A nanobody against a DUF4911 protein

The surface this nanobody covers is a mostly helical face of a DUF4911 domain-containing protein from Desulfatibacillum, where aromatic and aliphatic side chains lie among polar and charged ones. Every structure here, and every gain, loss or tie, is computed rather than measured.

The target: MECNLHKYRVDPREIHFIRFIMEACDHVAVVSTIDVKSGLISLSVPPDREEEAEEIMNSLGRSMFLDKLEDREQTP

The starting binder: QVQLVESGGGLVQAGGSLRLSCAASGRASSIPVMGWFRQAPGKEREFVAVVNASGDKTDYAHSVKGRFTISRDNAKNTVYLQMNSLKPEDTAVYYCAVLAISYGGSAYLYWGQGTQVTVSS

This is the structural model for those sequences.
């Protein structure tokens, strides 16, 4: 598989904005809504675009509720 | 690296119109997204409208669709929000937001300081 999936829990009202951004940034990620009511989404990101997608999500997370869900929590 | 200055807010009666402006200045390689958010006292900030670089794609919050129009002028790096048929529930501080790409390729979301819109009944 060429793309990796990254799950996030976001404010449901922000999903349209997040999708709009990813598309406007040369489709750096494809956003799929897993559950609109709870704000569960996934980002499908090509391996060579991972840093760009992460930078965008980190920047959004400074100003809106956006919680990256670890598929496998790695505690120290 | 990018600074945003909003203007055009004020006091208006219900049914009236206002036009907000937000000028982006500073250094950026590109500005693929410009938009508006608002925050009423005691409430969370909410999305209002967004426009892409070419201006041909837009999106709106359901509560403002048909009444508000977003546009941008790329020669001035300025985004506008035309607000018609204003209602008291539109009262809020309106913030512009800009996603800018630096010359180093990093993307960052910048925010203005906000402009007050008050709609009296």
């Amino acid at each position: 598989m060429e793309c990796n999936l990254h799950k996030y829990r976001v404010d449901p009202r922000e999903i349209h904005f997040i999708r709009f951004i990813m598309e406007a940034c040369d489709h750096v990620a494809v956003v799929s809504t897993i559950d609109v009511k709870s704000g569960l989404i996934s980002l499908s990101v090509p391996p060579d675009r991972e840093e760009e997608a992460e930078e965008i999500m980190n920047s959004l997370g400074r100003s809106m509720f956006l919680d990256k869900l670890e598929d496998r929590e790695q505690t120290p | 690296q990018v600074q945003l200055v909003e203007s055009g807010g004020g006091l208006v009666q219900a049914g009236g119109s206002l036009r907000l402006s937000c000028a982006a200045s500073g250094r950026a390689s590109s500005i693929p997204v410009m938009g508006w958010f608002r925050q009423a006292p005691g409430k969370e900030r909410e999305f209002v409208a967004v426009v892409n670089a070419s201006g041909d794609k837009t999106d709106y919050a359901h509560s403002v669709k048909g009444r508000f129009t977003i546009s941008r002028d790329n020669a001035k790096n300025t985004v506008y929000l035309q607000m018609n048929s204003l209602k008291p529930e539109d009262t809020a501080v309106y913030y512009c937001a800009v996603l800018a790409i630096s010359y180093g390729g990093s993307a960052y979301l910048y925010w203005g300081q906000g402009t007050q819109v008050t709609v009296s009944s």

Numbering runs sequentially along each chain, with no antibody scheme. Swapped residues belong to the binder, and the residues they touch belong to the target. Each mutant is built on the incumbent, the best design so far, and compared with it.

Does binding get worse or better with serine in place of Pro32, a CDR1 residue resting against Cys25? Far worse, by prediction. The mutant yields no trustworthy bound arrangement, so there are no new contacts to read. Proline may both stiffen the loop and supply a nonpolar surface.

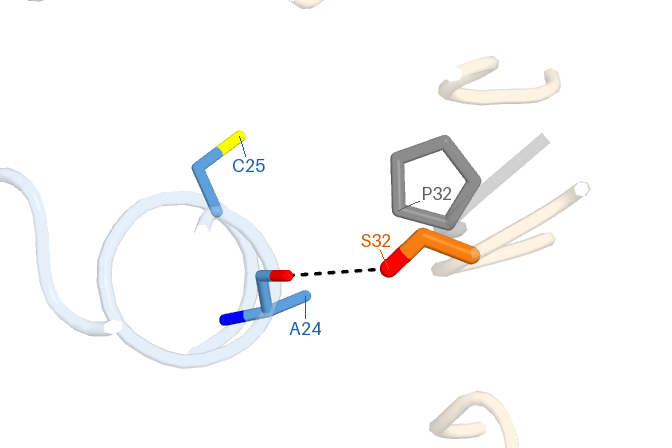
Serine in place of Pro32 near the target's Ala24 and Cys25, with the old side chain gray, the new one orange and target residues blue. In every panel, a dashed line is a polar contact in that particular model; a bond that most other predictions lack is treated as absent in the text.

In CDR3, Ile101 has no steady partner and Ser106 only grazes Glu55. Is a colleague right to think that arginine in place of Ile101, with histidine in place of Ser106, weakens binding? No, predicted binding is stronger, and this becomes the incumbent. Arg101 lies against Cys25 and forms salt bridges with Asp26 and Glu52, despite the like charge of Arg49 nearby. His106 packs against Glu55 and hydrogen-bonds to it. Both plausibly suit this acidic patch, though we cannot divide the credit.

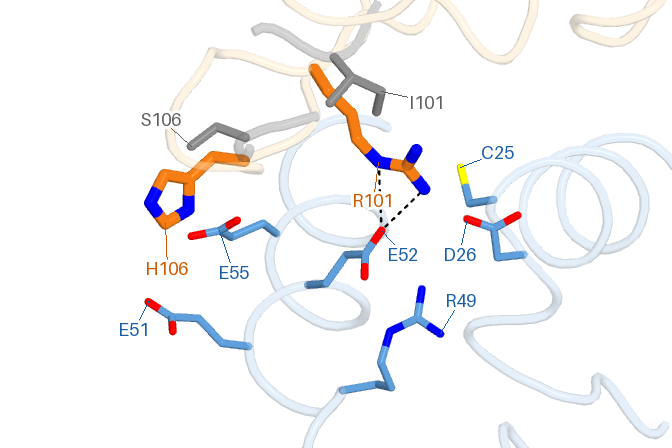
Arginine at 101 and histidine at 106, with the target's Cys25, Asp26, Arg49, Glu52 and Glu55.

Val33 in CDR1 touches Phe20 and Ile21, and Lys57 in CDR2 touches Phe20. In CDR3, Tyr108 meets Ser59 and hydrogen-bonds to Arg62, while Leu109 rests on Leu60 and bonds through its backbone to Ser59. Is binding improved or worsened by isoleucine in place of Val33, arginine in place of Lys57, asparagine in place of Tyr108 and alanine in place of Leu109? Greatly worsened, the prediction says. No reliable complex emerges. Trimming Leu109 could remove useful packing, but any of these swaps might be responsible.

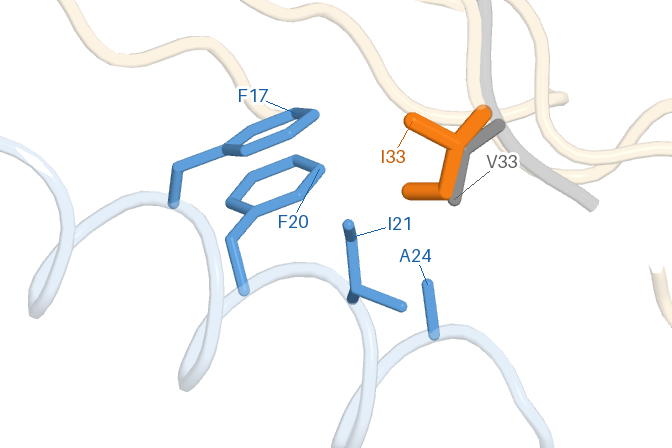
Isoleucine in place of Val33, with the target's Phe17, Phe20, Ile21 and Ala24.

Weaker or stronger: the binder with phenylalanine in place of Leu99, a CDR3 residue just brushing Ile21 and Cys25? Weaker, as modelled. The ring reaches Ile21, Cys25 and Ile56, but the binder's Ala107 loses its hold on Ile56. The extra bulk probably crowds out a neighbour.

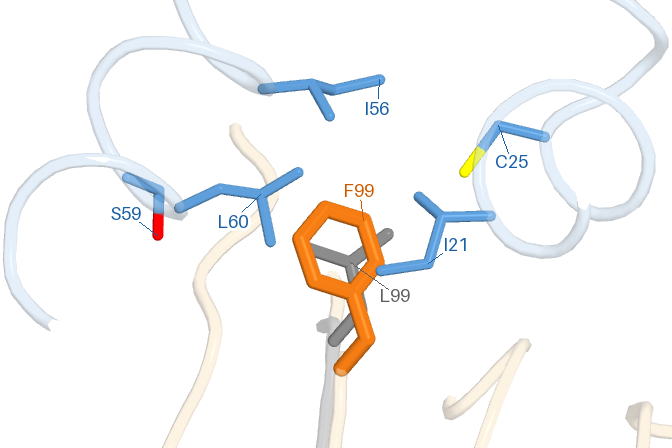
Phenylalanine in place of Leu99, with the target's Ile21, Cys25 and Ile56.

Lys57 and Asp59 in CDR2 both lean on Phe20. Where would you file methionine in place of Lys57 with lysine in place of Asp59: stronger, weaker or no change? Essentially no predicted change, so the incumbent stays. Both newcomers still touch Phe20, and Lys59 also meets His16, while the binder's Arg45 loses a salt bridge to Glu14. Preserved packing may count for more than charge here.

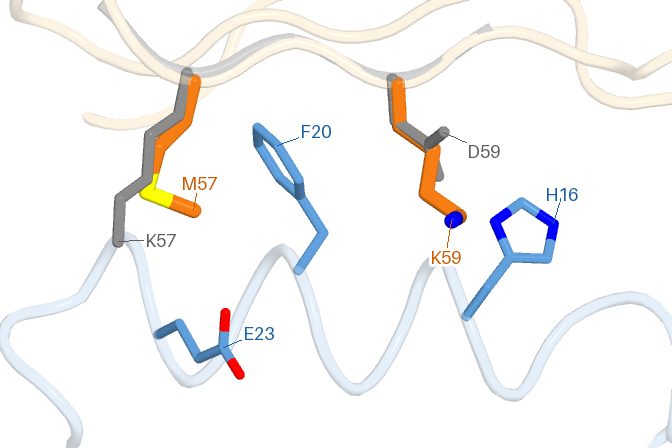
Methionine at 57 and lysine at 59, with the target's His16, Phe20 and Glu23.

Arg101 pairs with Asp26 and Glu52, and Tyr108 contacts Ser59 and Arg62. Is asparagine in place of Arg101, with lysine in place of Tyr108, harmful or helpful? Harmful, the model suggests. Asn101 finds no lasting partner and Lys108 only skims Ser59, although the binder's His106 gains contact with Glu52. The lost salt bridges are a likely cost, but the second swap clouds the matter.

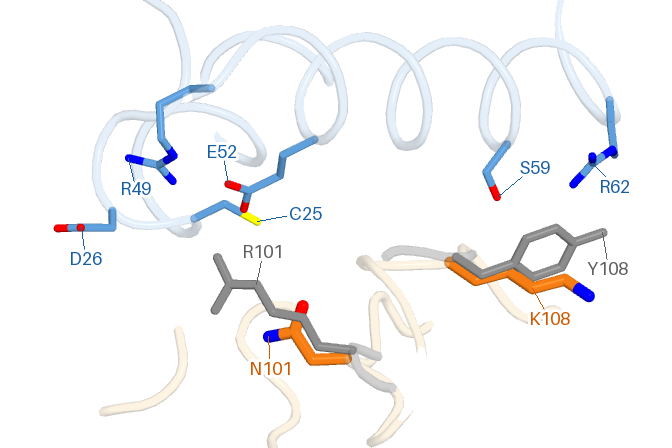
Asparagine at 101 and lysine at 108, with the target's Asp26, Glu52, Ser59 and Arg62.

Asn52 in CDR2 sits against Phe20. Does binding get worse or better with isoleucine in place of Asn52? Much worse, in the prediction. Ile52 still touches Phe20 and the binder's Lys57 gains a salt bridge to Glu23, but its Pro32 comes away from Cys25. A branched side chain perhaps disturbs the seating of the neighbouring loop.

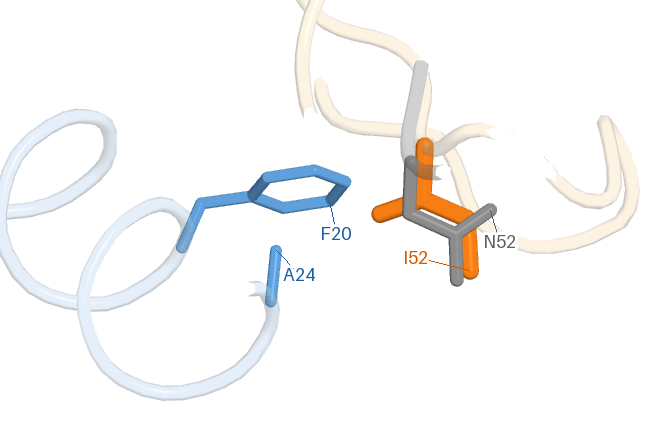
Isoleucine in place of Asn52, with the target's Phe20 and Ala24.

Pro32 touches Cys25, and Asn52 touches Phe20. Would tyrosine in place of Pro32, with aspartate in place of Asn52, bind more poorly, as a colleague suspects? Yes, computed binding is far weaker. Both keep their partners, and the binder's Lys57 and Leu99 gain contacts with Glu23 and Ile21 respectively, while its Arg45 loses Glu14. These contacts do little to explain so large a drop.

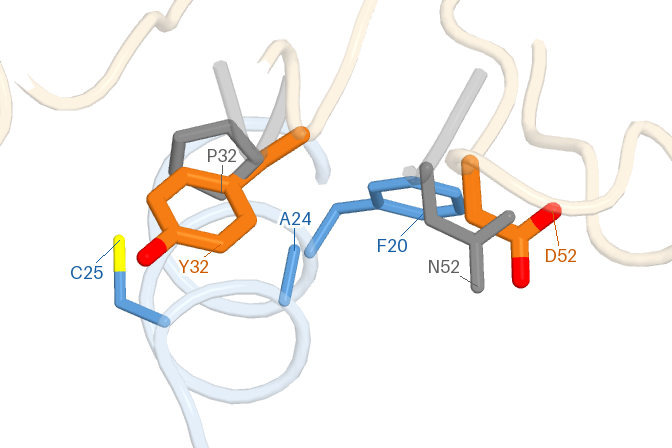
Tyrosine at 32 and aspartate at 52, with the target's Phe20, Ala24 and Cys25.

Ala107 in CDR3 rests on Ile56. Does isoleucine in place of Ala107 improve or worsen binding? It improves predicted binding, giving us a new incumbent. Ile107 keeps Ile56 and adds a backbone hydrogen bond to Glu55. The binder's Arg101 no longer sits near Arg49, and its Arg45 gives up Glu14, so that salt bridge seems dispensable. The larger side chain probably fills the space better and settles the loop.

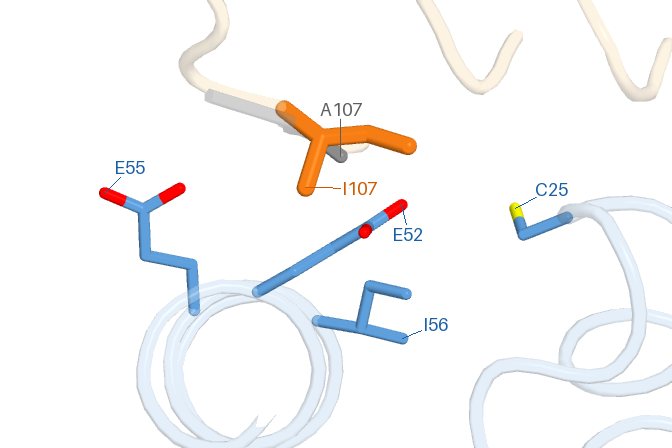
Isoleucine in place of Ala107, with the target's Glu52, Glu55 and Ile56.

Val50 in CDR2 contacts Phe17 and Phe20, while Ile107 holds Glu55 and Ile56. Weaker or stronger: leucine in place of Val50 with leucine in place of Ile107? Weaker, by calculation. The leucines keep the nonpolar partners, but the backbone bond to Glu55 disappears. In the framework, Phe47 leaves the target's Phe17, although Glu44 and Arg45 gain contacts. Shape seems to matter even among similar side chains.

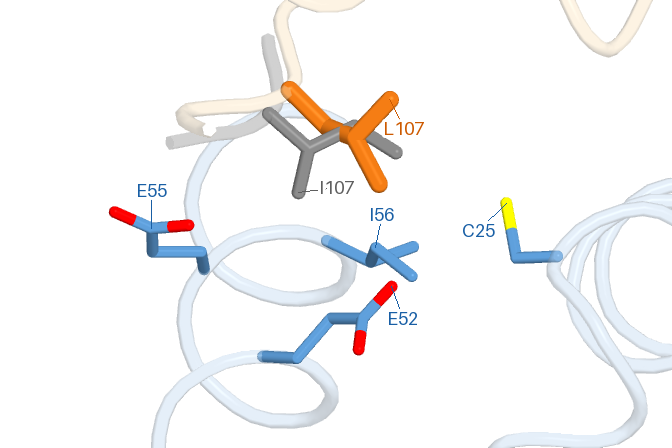
Leucine in place of Ile107, with the target's Glu52, Glu55 and Ile56.

Val51 in CDR2 hardly reaches Phe20. Is phenylalanine in place of Val51 a case of stronger binding, weaker binding or no change? Much weaker, we are told to expect. The ring gets no better purchase on Phe20, and hydrogen bonds vanish from the binder's Asp59 to His16 and from its Trp111 to Ser63. This position usually faces into a nanobody's core, so bulk may distort the binding face.

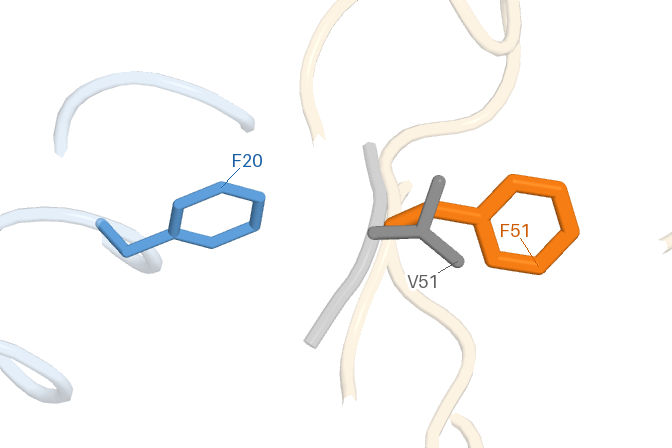
Phenylalanine in place of Val51, with the target's Phe20.

Ser29 in CDR1 and Tyr103 in CDR3 have no regular partners, His106 bonds to Glu55, and Tyr108 lies on Arg62. Is it harmful or helpful to put leucine in place of Ser29, leucine in place of Tyr103, serine in place of His106 and aspartate in place of Tyr108? Harmful, according to the model. The leucines stay unengaged and Ser106 scarcely meets Glu55. Asp108 gains a hydrogen bond to Ser59 and a salt bridge to Arg62, which perhaps cannot repay the loss of histidine.

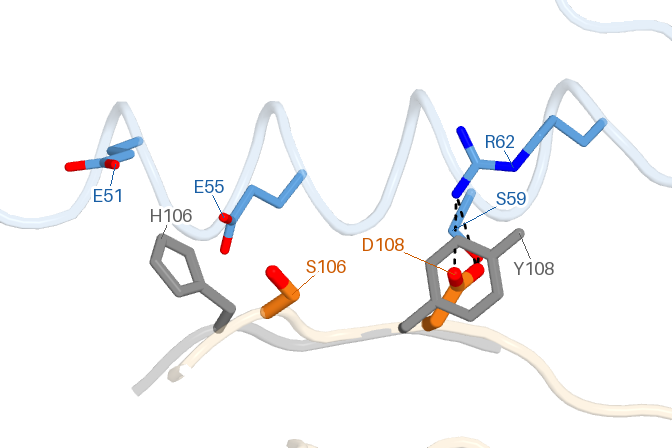
Serine at 106 and aspartate at 108, with the target's Glu55, Ser59 and Arg62.

Lys57 lies along Phe20, and Ile107 engages Glu55 and Ile56. Does binding get worse or better with isoleucine in place of Lys57 and leucine in place of Ile107? Predicted binding gets far worse. Ile57 keeps Phe20, and Leu107 touches Glu52 and Ile56 but again lacks the backbone bond to Glu55. That repeated loss is suggestive, although leucine is never tested alone here.

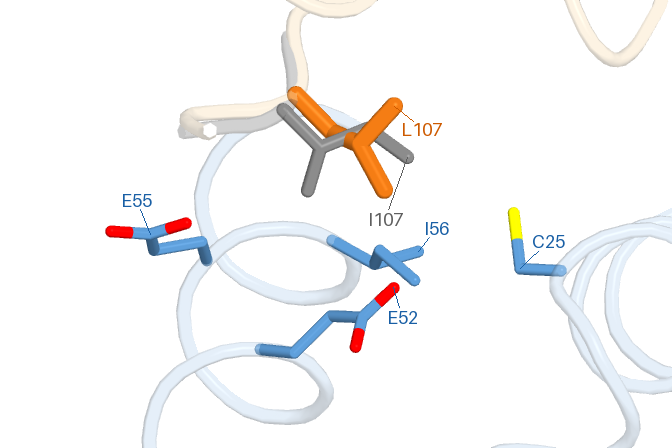
Leucine in place of Ile107, with the target's Cys25, Glu52, Glu55 and Ile56.

Pro32 touches Cys25, Arg101 pairs with Glu52, and His106 and Ile107 both bond to Glu55. A colleague expects poorer binding from valine in place of Pro32, tryptophan in place of Arg101, arginine in place of His106 and lysine in place of Ile107. Do you agree? The prediction does, by a wide margin. Val32 shifts to Ala24, and Trp101 has no stable contact. Lys107 takes over the Glu52 salt bridge and touches Cys25 and Ile56, while Arg106 merely packs against Glu55. Positive charge apparently cannot make up for the lost hydrogen bonds and proline.

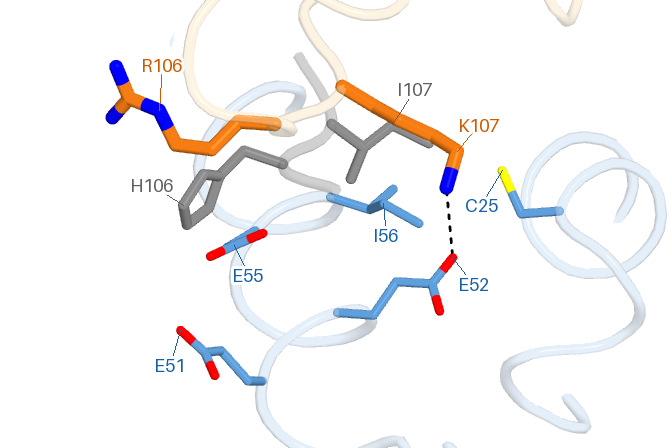
Arginine at 106 and lysine at 107, with the target's Cys25, Glu52, Glu55 and Ile56.

Ala28 in CDR1 and Gly104 in CDR3 lack steady partners, Asp59 bonds to His16 and touches Phe20, and Tyr108 rests on Arg62. Is binding improved or worsened by isoleucine in place of Ala28, glutamine in place of Asp59, serine in place of Gly104 and leucine in place of Tyr108? Improved, as computed, and the mutant takes over as incumbent. Gln59 keeps aspartate's contacts, Ile28 and Ser104 remain unengaged, and Leu108 only brushes Ser59. The contacts leave the gain unexplained, but Arg62 appears to be an optional partner.

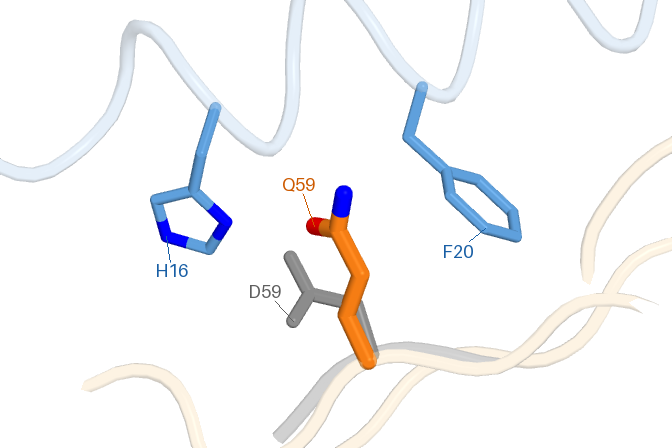
Glutamine in place of Asp59, with the target's His16 and Phe20.

Leu109 covers Leu60 and bonds through its backbone to Ser59. Weaker or stronger: serine in place of Leu109? Far weaker, the model predicts. The backbone bond survives, but the Leu60 packing goes, as does the bond from the binder's Gln59 to His16. The nonpolar side chain probably anchors this end of CDR3.

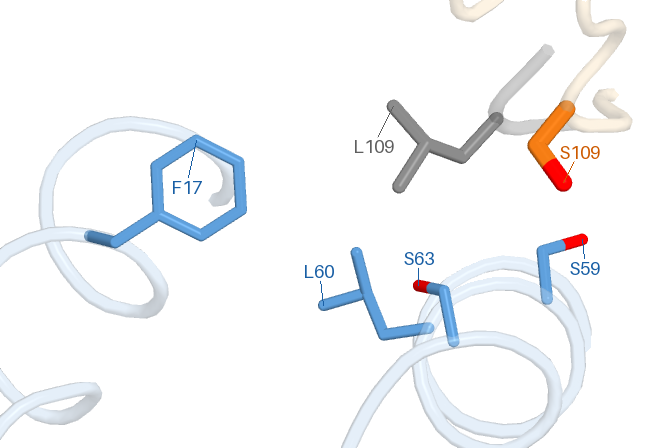
Serine in place of Leu109, with the target's Phe17, Ser59, Leu60 and Ser63.

The best design overall carries Ile28, Gln59, Arg101, Ser104, His106, Ile107 and Leu108. It is predicted to bind far better than the start, with a confidently modelled interface.

Its sequence: QVQLVESGGGLVQAGGSLRLSCAASGRISSIPVMGWFRQAPGKEREFVAVVNASGDKTQYAHSVKGRFTISRDNAKNTVYLQMNSLKPEDTAVYYCAVLARSYSGHILLYWGQGTQVTVSS

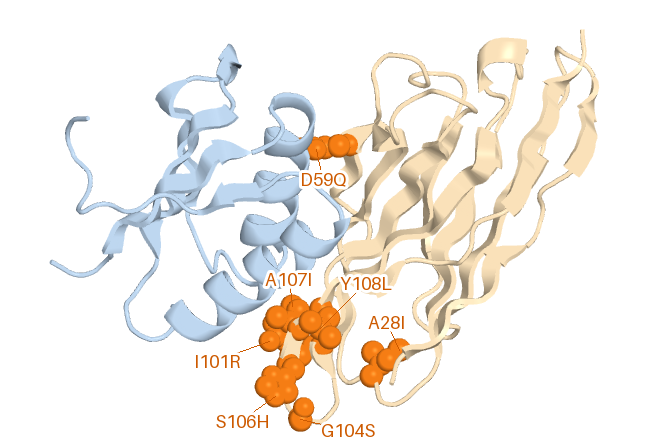
The final complex, with the target pale blue, the binder pale orange and side chains that differ from the start as orange spheres.

So what does this target want? The predictions favor close-fitting cover for its Phe17, Phe20 and Ile21, supplied by the binder's Val33, Phe37, Phe47, Val50 and Asn52, with Lys57 and Gln59 at a more tolerant edge. They favor keeping Pro32 against Cys25, and placing aliphatic side chains on the target's Ile56 and Leu60, namely Ile107 and Leu109, whose backbones also bond to Glu55 and Ser59. For the acidic patch they favor a cation, Arg101, facing Glu52 and a hydrogen-bonding ring, His106, facing Glu55, though these arrive together. The binder's Arg45 and Trp111 hold the target's Ser63 through hydrogen bonds. The predictions argue against aromatic bulk at binder positions 51 and 99, isoleucine at 52, serine at 32 or 109 and, less certainly, leucine at 107.